User: The target is a type II toxin-antitoxin system HicA family toxin from Akkermansia.

Target sequence: MRIRNLIAQLEDAGFVLVRTRGDHRIYEYRDATDHHLIAGVTIAGHDPDNAPPYLIREVRDAIEAAGGTWED

Starting antibody Fv, numbered sequentially along each chain: VH: EVQLLESGPELVRLGASVKVSCKASGYKIKGGQMYWVKQSHGKSLEWIGYIFAYTGYASYNQKFKGKATLTVDKSSSTAFMHLNSLTSEDSAVYYCARFVIRVRRGKFISYWGQGTSVTVSS VL: DIVMTQAAPSVPVTPGESVSISCRSSKSLVDSNGYTWLYWFLQRPGQSPQLLIYRASNRHSGVPDRFSGSGSGTAFTLRISKVEAEDVGVYYCMQTVQAPLTFGGGTKLDVK

The two are predicted to dock like this:
């Protein structure tokens, strides 16, 4: 699975890119009412790169925490 | 298929409490938000609040803070709404609902429970 | 809060006629991506609400094409052409552009 596919799923679940630090992109999902931080994940690497297994697990967990659905 | 099954009708006394359940099937409740909606007779639908099942974080419409408490039991895939200090104004049908929004694809899917009638009597 | 207003509490209609139901919002329902987060639900007697239209104009799967949604910004219309007896119920608009999500007051379609 490529990093661009992880980002597409994050965006589809309502995560927003809040910061970029070099090749590290920080995505957050906040509650729409209280703006409480519900989940966050940092994506290291570039869109065409293959995502390592640990990052796939972190993104899946973040999406589930935000109430979204993960697609294999 | 996704289904939300609510608990049966409740007839309760003024000042008592009630707990409405909403059992989810066809998806993992820990991966979803559960909304609760009130519909008084002859009136519109009112959003009560929602709960993020994974974290247990609940957010409420200001009108219902202190009246409603939302919880989830992930092991039984069941969401709960507790209403305290019941008055006649709390007599209504209460729905649980799940909304799935796919922001990038612009999709919206809604699932609703069948509704739980709560009648508050003197 | 975004106030959703349906000015007509009920509309009588004869089967085979067409009807329009209006909804106004106190603020624009268009998000920064250009999507309009306006929905139409039907609640038939004794039933829970069911989705008809999402994003102002998109029919939900299985909804007959006699139902169509239109509008932009703050003014929206649900049109039902050639009304059928099964269309009886209360029609609600809803927005999700801003928390808290809010519903219109409903418009009862009284099919004779």
């Amino acid at each position: 699975m490529r990093i661009r596919n992880l980002i597409a799923q994050l965006e589809d679940a309502g995560f927003v890119l809040v910061r970029t630090r070099g090749d590290h992109r920080i995505y957050e999902y906040r509650d729409a009412t209280d703006h409480h931080l519900i989940a966050g994940v940092t994506i290291a690497g570039h869109d065409p790169d293959n995502a390592p297994p640990y990052l796939i697990r972190e993104v899946r967990d973040a999406i589930e925490a935000a109430g979204g659905t993960w697609e294999d | 298929e996704v289904q939300l099954l609510e608990s049966g009708p409740e007839l309760v006394r003024l000042g008592a409490s009630v707990k409405v359940s909403c059992k989810a099937s066809g998806y993992k409740i820990k991966g979803g938000q559960m909304y609760w909606v009130k519909q008084s007779h002859g009136k519109s639908l009112e959003w009560i609040g929602y709960i993020f099942a994974y974290t247990g974080y609940a957010s409420y419409n200001q009108k219902f803070k202190g009246k409603a408490t939302l919880t989830v039991d992930k092991s039984s895939s069941t969401a709960f709404m507790h209403l305290n200090s019941l008055t006649s104004e709390d007599s209504a049908v209460y729905y649980c609902a799940r909304f799935v929004i796919r922001v990038r694809r612009g999709k919206f899917i809604s699932y609703w429970g069948q509704g739980t009638s709560v009648t508050v009597s003197s | 809060d975004i106030v959703m207003t349906q000015a007509a509490p009920s509309v009588p209609v004869t089967p085979g006629e067409s009807v329009s139901i209006s909804c106004r919002s106190s603020k624009s329902l268009v998000d920064s991506n250009g999507y309009t987060w306006l929905y139409w639900f039907l609640q038939r007697p004794g039933q829970s609400p069911q989705l008809l239209i999402y994003r102002a104009s998109n029919r939900h799967s299985g909804v007959p094409d006699r139902f169509s949604g239109s509008g932009s910004g703050t003014a929206f219309t649900l049109r039902i052409s050639k009304v059928e007896a099964e269309d009886v119920g209360v029609y609600y608009c809803m927005q999700t552009v801003q928390a808290p999500l809010t519903f219109g007051g409903g418009t009862k379609l009284d099919v004779k």

Reply: All structures and outcomes here come from computational prediction, not measurement.

User: What does VH Y57S do?

Reply: Predicted affinity falls sharply. In the parent, VH Y57 in CDR-H2 rests against target D31, H36 and I38 and hydrogen-bonds to D34. The mutant has no reliable pose, but serine is probably too short to cover that surface, despite keeping a hydroxyl. The starting design remains the parent.

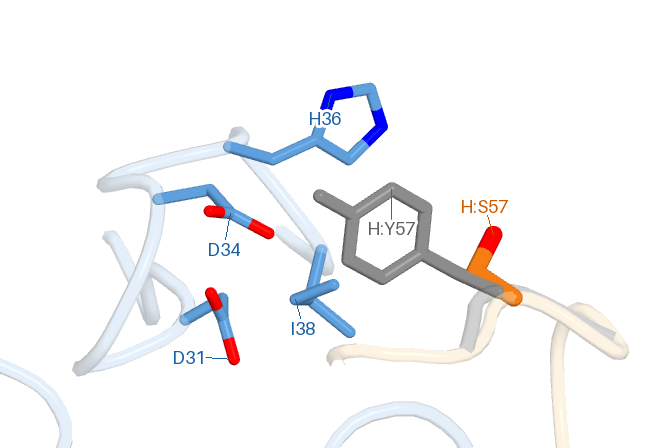
VH Y57S overlaid on the parent's pose, with the old side chain gray, the new one orange, and target D31, D34, H36 and I38 blue. Dashes in these pictures mark polar contacts in a single prediction; the text counts only contacts that most of the models share.

User: And VH Y57K?

Reply: This replacement is also predicted to destabilize the complex greatly, so tyrosine stays. Lysine could in principle pair with target D31 or D34, yet no dependable binding mode emerges. Together with serine, it suggests that neither a hydroxyl nor a long charged chain substitutes for the aromatic ring.

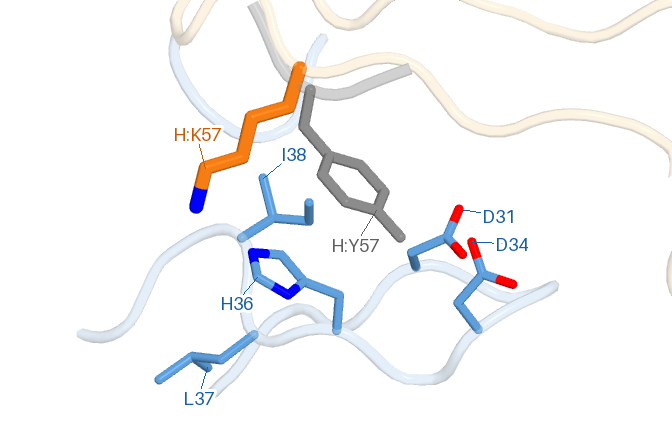
VH Y57K overlaid on the parent's pose, near target D31, D34, H36 and I38.

User: What happens with VH G31R?

Reply: Predicted affinity is essentially unchanged, and the replacement is not kept. The CDR-H1 glycine only grazes target E64 and G67, whereas arginine lies against E64 and forms a salt bridge with it. Meanwhile, VL A99 loses contact with target T33. Surface salt bridges often add little because water already solvates the charges well, which may apply here.

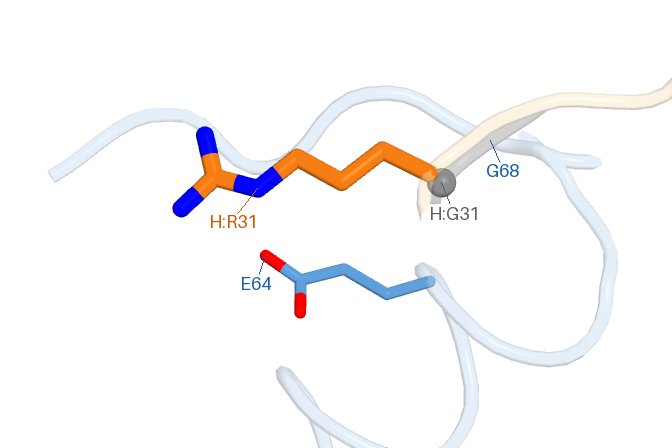
VH G31R beside target E64 and G68.

User: How does VH R105M fare?

Reply: It is expected to reduce affinity severely. VH R105 in CDR-H3 forms salt bridges with target D12 and E71, and its backbone hydrogen-bonds to D12. The mutant cannot be placed with confidence. Methionine is long but neutral, so the positive charge is probably what this acidic patch needs. Arginine stays.

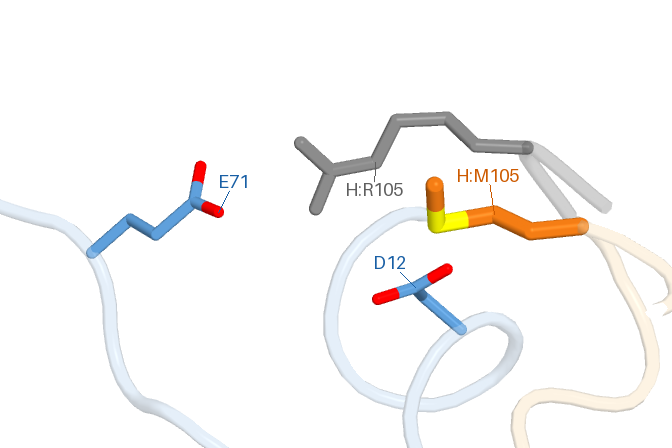
VH R105M with target D12 and E71.

User: What about VL A99G?

Reply: Predicted affinity rises, and this mutant becomes the parent. The CDR-L3 alanine sits against target T33, while glycine only brushes target A32. Reduced contact does not itself explain the gain. Removing the methyl group may let the backbone settle more comfortably beside this target loop.

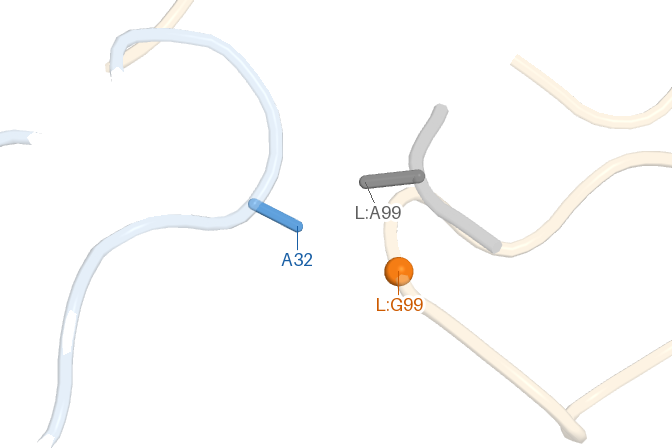
VL A99G near target A32, with the old binder overlaid on the new pose.

User: What is the effect of VH V103P?

Reply: It is predicted to destabilize the complex strongly and is dropped. The backbone of VH V103 in CDR-H3 hydrogen-bonds to the backbone and side chain of target D12. Proline has no amide hydrogen to donate and restricts the loop's shape, so it plausibly disrupts this arrangement, although the mutant's pose is too uncertain to show it.

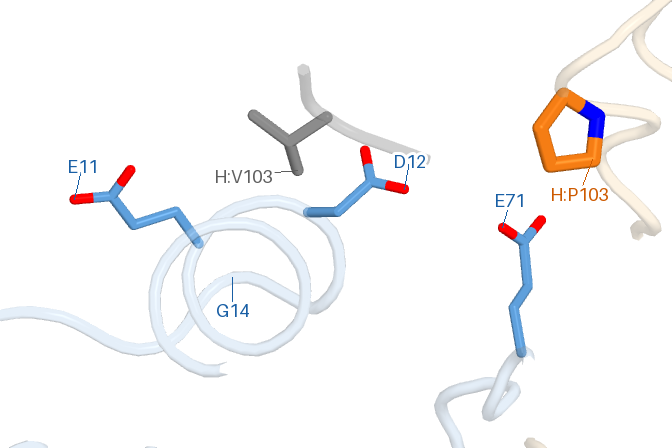
VH V103P overlaid on the parent's pose, near target E11, D12, G14 and E71.

User: And VH I101R?

Reply: It is expected to enhance affinity and joins VL A99G in the parent. Both isoleucine and arginine make only marginal contact with target D12 from this CDR-H3 position. Elsewhere, VH Y57 gains contact with target D34, and VH S59 loses a hydrogen bond to target D31. No new salt bridge appears, so longer-range attraction to the acidic surface is only a possible explanation.

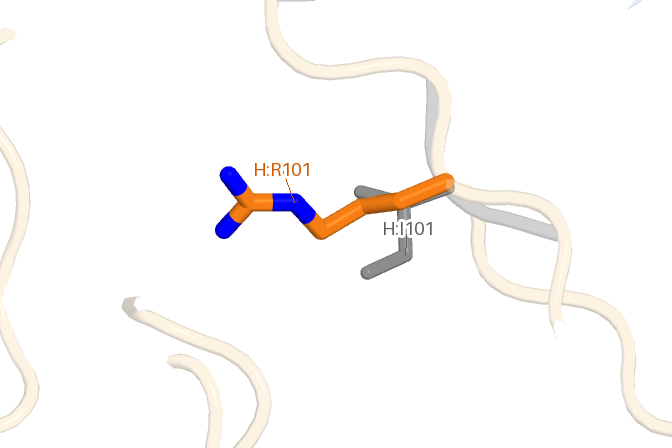
VH I101R, with no target residue near enough to be drawn.

User: What does VH R104A do?

Reply: Predicted affinity falls steeply, so arginine is retained. VH R104 in CDR-H3 lies along target helix residues A8, E11 and D12, with a salt bridge to E11 and a backbone hydrogen bond to D12. Alanine instead touches target E71 in a shifted pose, and VH V103 and R105 lose their backbone hydrogen bonds to target D12. Some contacts form elsewhere, but the arginine seems necessary to hold the loop against the helix.

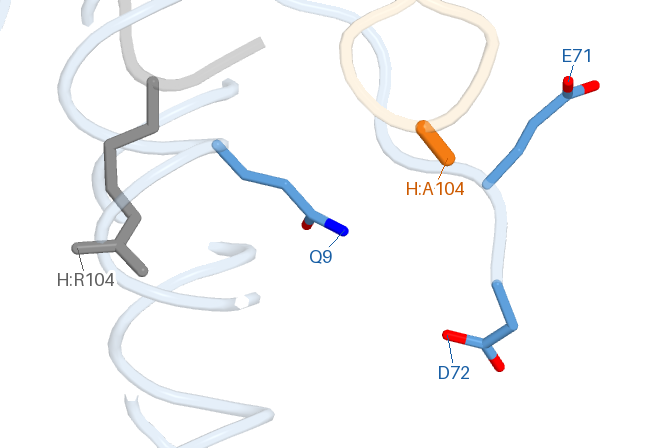
VH R104A near target Q9, E71 and D72, with the old binder overlaid on the new pose.

User: How about VL P100R?

Reply: This mutant is expected to reduce affinity and is set aside. The CDR-L3 proline skims target A32 and T33. Arginine contacts T33 more fully, and VH S59 regains its bond to target D31. However, VH R104 loses packing against target E11, and VH R105 loses its packing and salt bridge with target D12. The cost in CDR-H3 may outweigh the local gain.

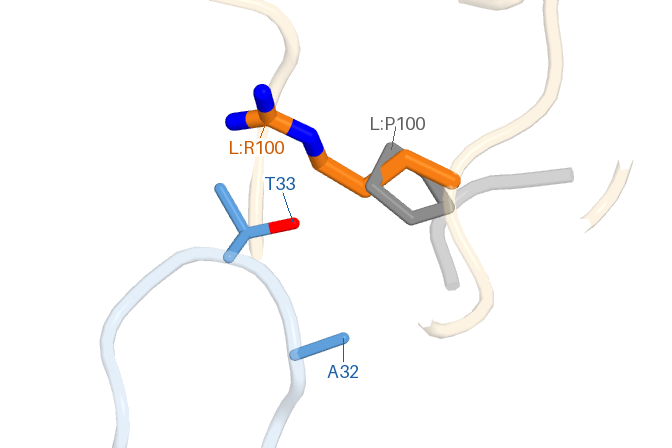
VL P100R beside target A32 and T33.

User: What does VH V103P do now that the parent carries VH I101R?

Reply: Predicted affinity falls again, though less drastically, and valine stays. This time proline is modelled against target D12, but without the backbone hydrogen bonds that valine makes. That supports the idea that this position contributes through its main chain.

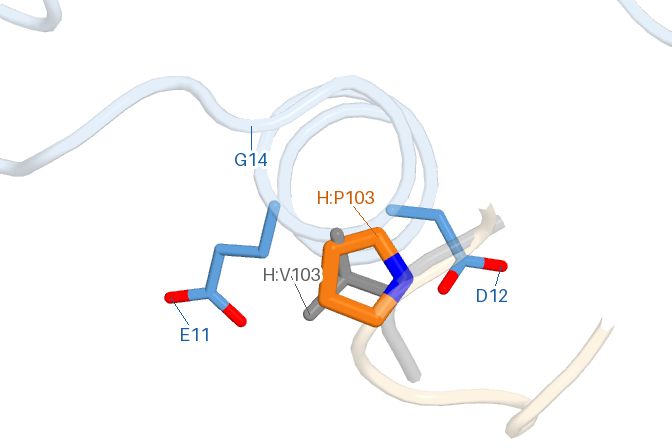
VH V103P with target E11, D12 and G14.

User: What happens with VH F52R?

Reply: It is predicted to destabilize the complex markedly and is not carried forward. VH F52 in CDR-H2 nestles against target Y29, D31 and I38. The mutant gives no trustworthy pose. A long, charged side chain may fit poorly in this partly hydrophobic site, even with an aspartate nearby.

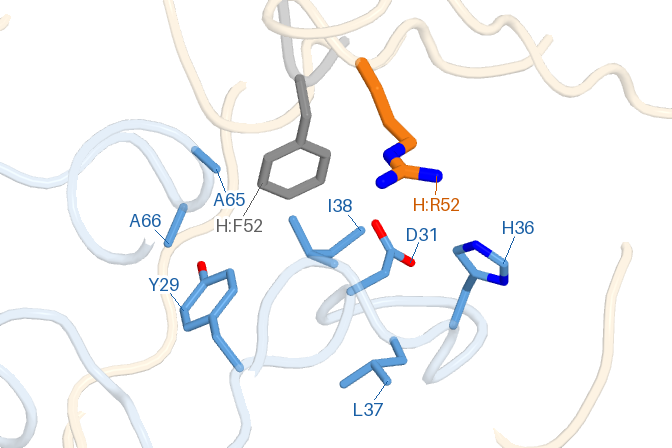
VH F52R among target Y29, D31, H36, I38, A65 and A66.

User: And VL P100L?

Reply: Predicted affinity falls, leaving the parent as it is. Leucine, like proline, hardly reaches target A32 and T33, while VH Y57 loses its packing against target D34. Since both a charged and a hydrophobic replacement do worse, proline may matter mainly for shaping CDR-L3.

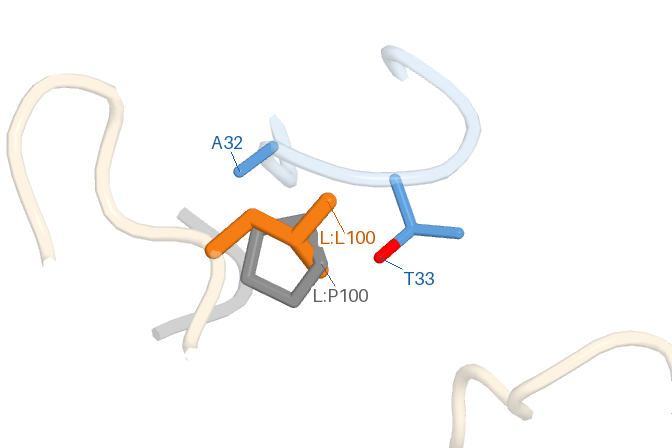
VL P100L beside target A32 and T33.

User: How does VH Y54H fare?

Reply: It is expected to reduce affinity greatly, so tyrosine remains. Either ring contacts target A65 from CDR-H2, but with histidine the pose shifts. New contacts form with target D31, A32 and T33, while VH V103 loses its hydrogen bonds to target D12 and VH Y57 its packing against target D34. The larger ring may help set the binder's orientation.

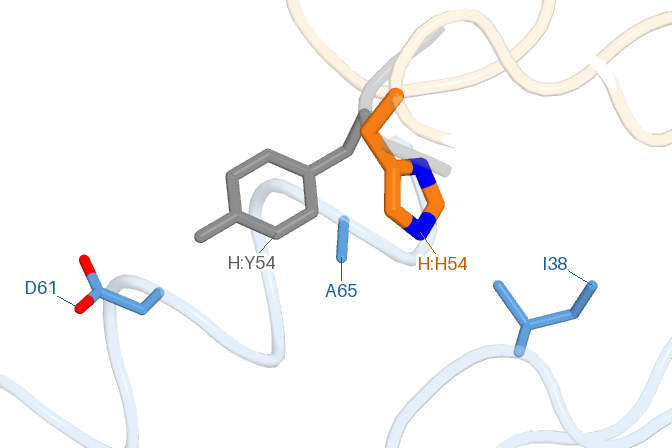
VH Y54H with target I38, D61 and A65.

User: What about VH F52N?

Reply: This replacement is predicted to stabilize the complex and enters the parent. Asparagine gives up phenylalanine's contacts with target Y29 and D31, keeps I38, and hydrogen-bonds to the backbone of A65. VH Q33 and Y35 now bond to target D31, and VH K30 reaches target E64, while VH Y50 loses its bonds to target D31 and T33. Unlike arginine, a compact neutral amide may leave room for this rearranged polar network.

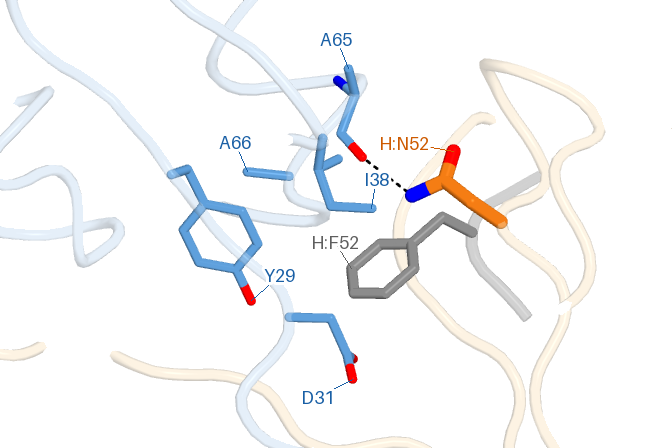
VH F52N among target Y29, D31, I38, A65 and A66.

User: What is the effect of VL Q98E?

Reply: Predicted affinity holds about level, and glutamine is kept. Both side chains have only glancing contact with target T33, so this CDR-L3 position probably gives the added charge little to interact with.

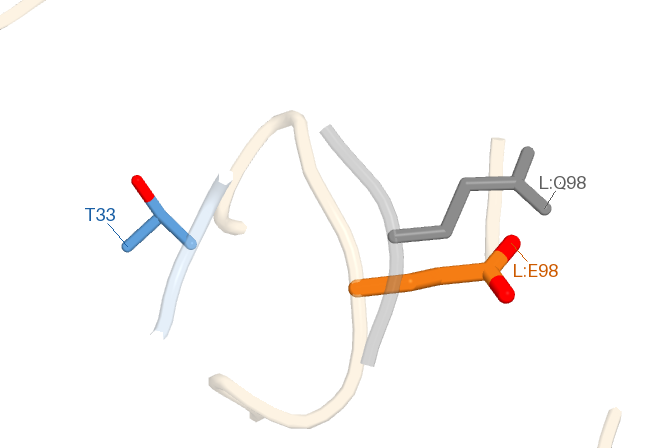
VL Q98E near target T33.

User: And VH G31N?

Reply: Predicted affinity falls a long way, so glycine stays. Glycine lightly touches target E64, A65 and G67. Asparagine leans against E64, and VH K30 loses its contact there. That exchange hardly explains so large an effect. Arginine is tolerated here in the starting design, so bulk alone is an unlikely cause, and the changed parent may matter.

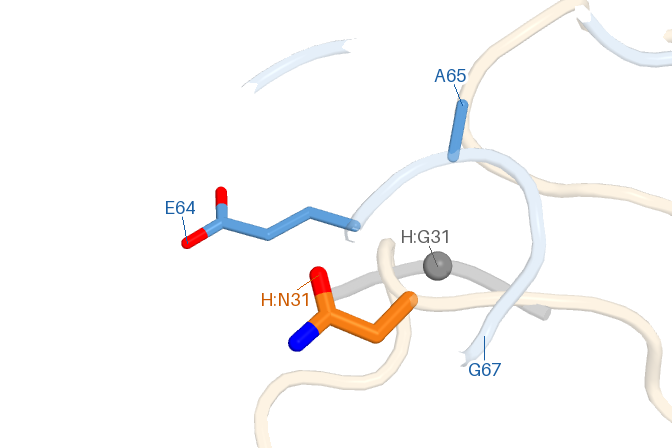
VH G31N with target E64, A65 and G67.

User: Which design is best overall, and what does this target want from a binder?

Reply: The best combines VH F52N/I101R with VL A99G. Its predicted affinity is far above that of the starting design, and its interface is modelled with moderate confidence.

Final sequence: VH: EVQLLESGPELVRLGASVKVSCKASGYKIKGGQMYWVKQSHGKSLEWIGYINAYTGYASYNQKFKGKATLTVDKSSSTAFMHLNSLTSEDSAVYYCARFVRRVRRGKFISYWGQGTSVTVSS VL: DIVMTQAAPSVPVTPGESVSISCRSSKSLVDSNGYTWLYWFLQRPGQSPQLLIYRASNRHSGVPDRFSGSGSGTAFTLRISKVEAEDVGVYYCMQTVQGPLTFGGGTKLDVK

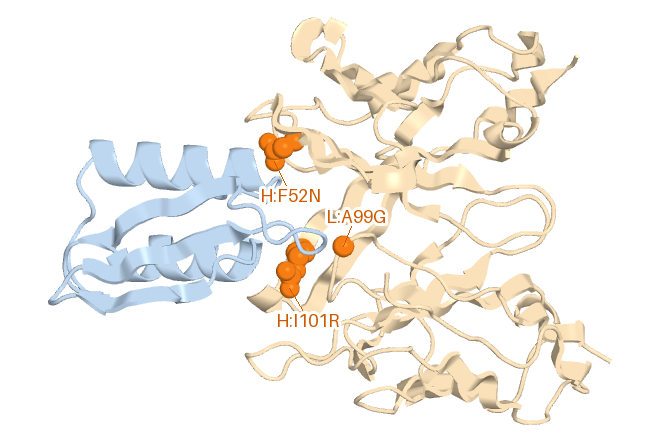
The whole final complex, with the target pale blue, the binder pale orange, and side chains that differ from the start as orange spheres.

The predictions favor a positively charged CDR-H3 facing target E11, D12 and E71. VH R102, R104 and R105 supply salt bridges, and the backbone of VH V103 through R105 hydrogen-bonds to target D12. Arginine is also preferred to isoleucine at VH 101, despite little direct contact.

Around the target's D31 to H36 loop, I38 and A65, they favor tyrosines at VH 54 and 57 and a compact, polar asparagine at VH 52, with VH Q33, Y35, Y50 and S59 hydrogen-bonding to the target's aspartates. In CDR-L3, they favor glycine at VL 99, whose backbone bonds to that of target T33 in the final model, followed by proline at VL 100.

They argue against removing the arginines at VH 104 or 105, replacing VH Y54, VH Y57 or VL P100, and introducing proline at VH 103, arginine at VH 52 or asparagine at VH 31. Although the target surface is acidic, added positive charge is expected to enhance affinity only in CDR-H3 among the sites tried.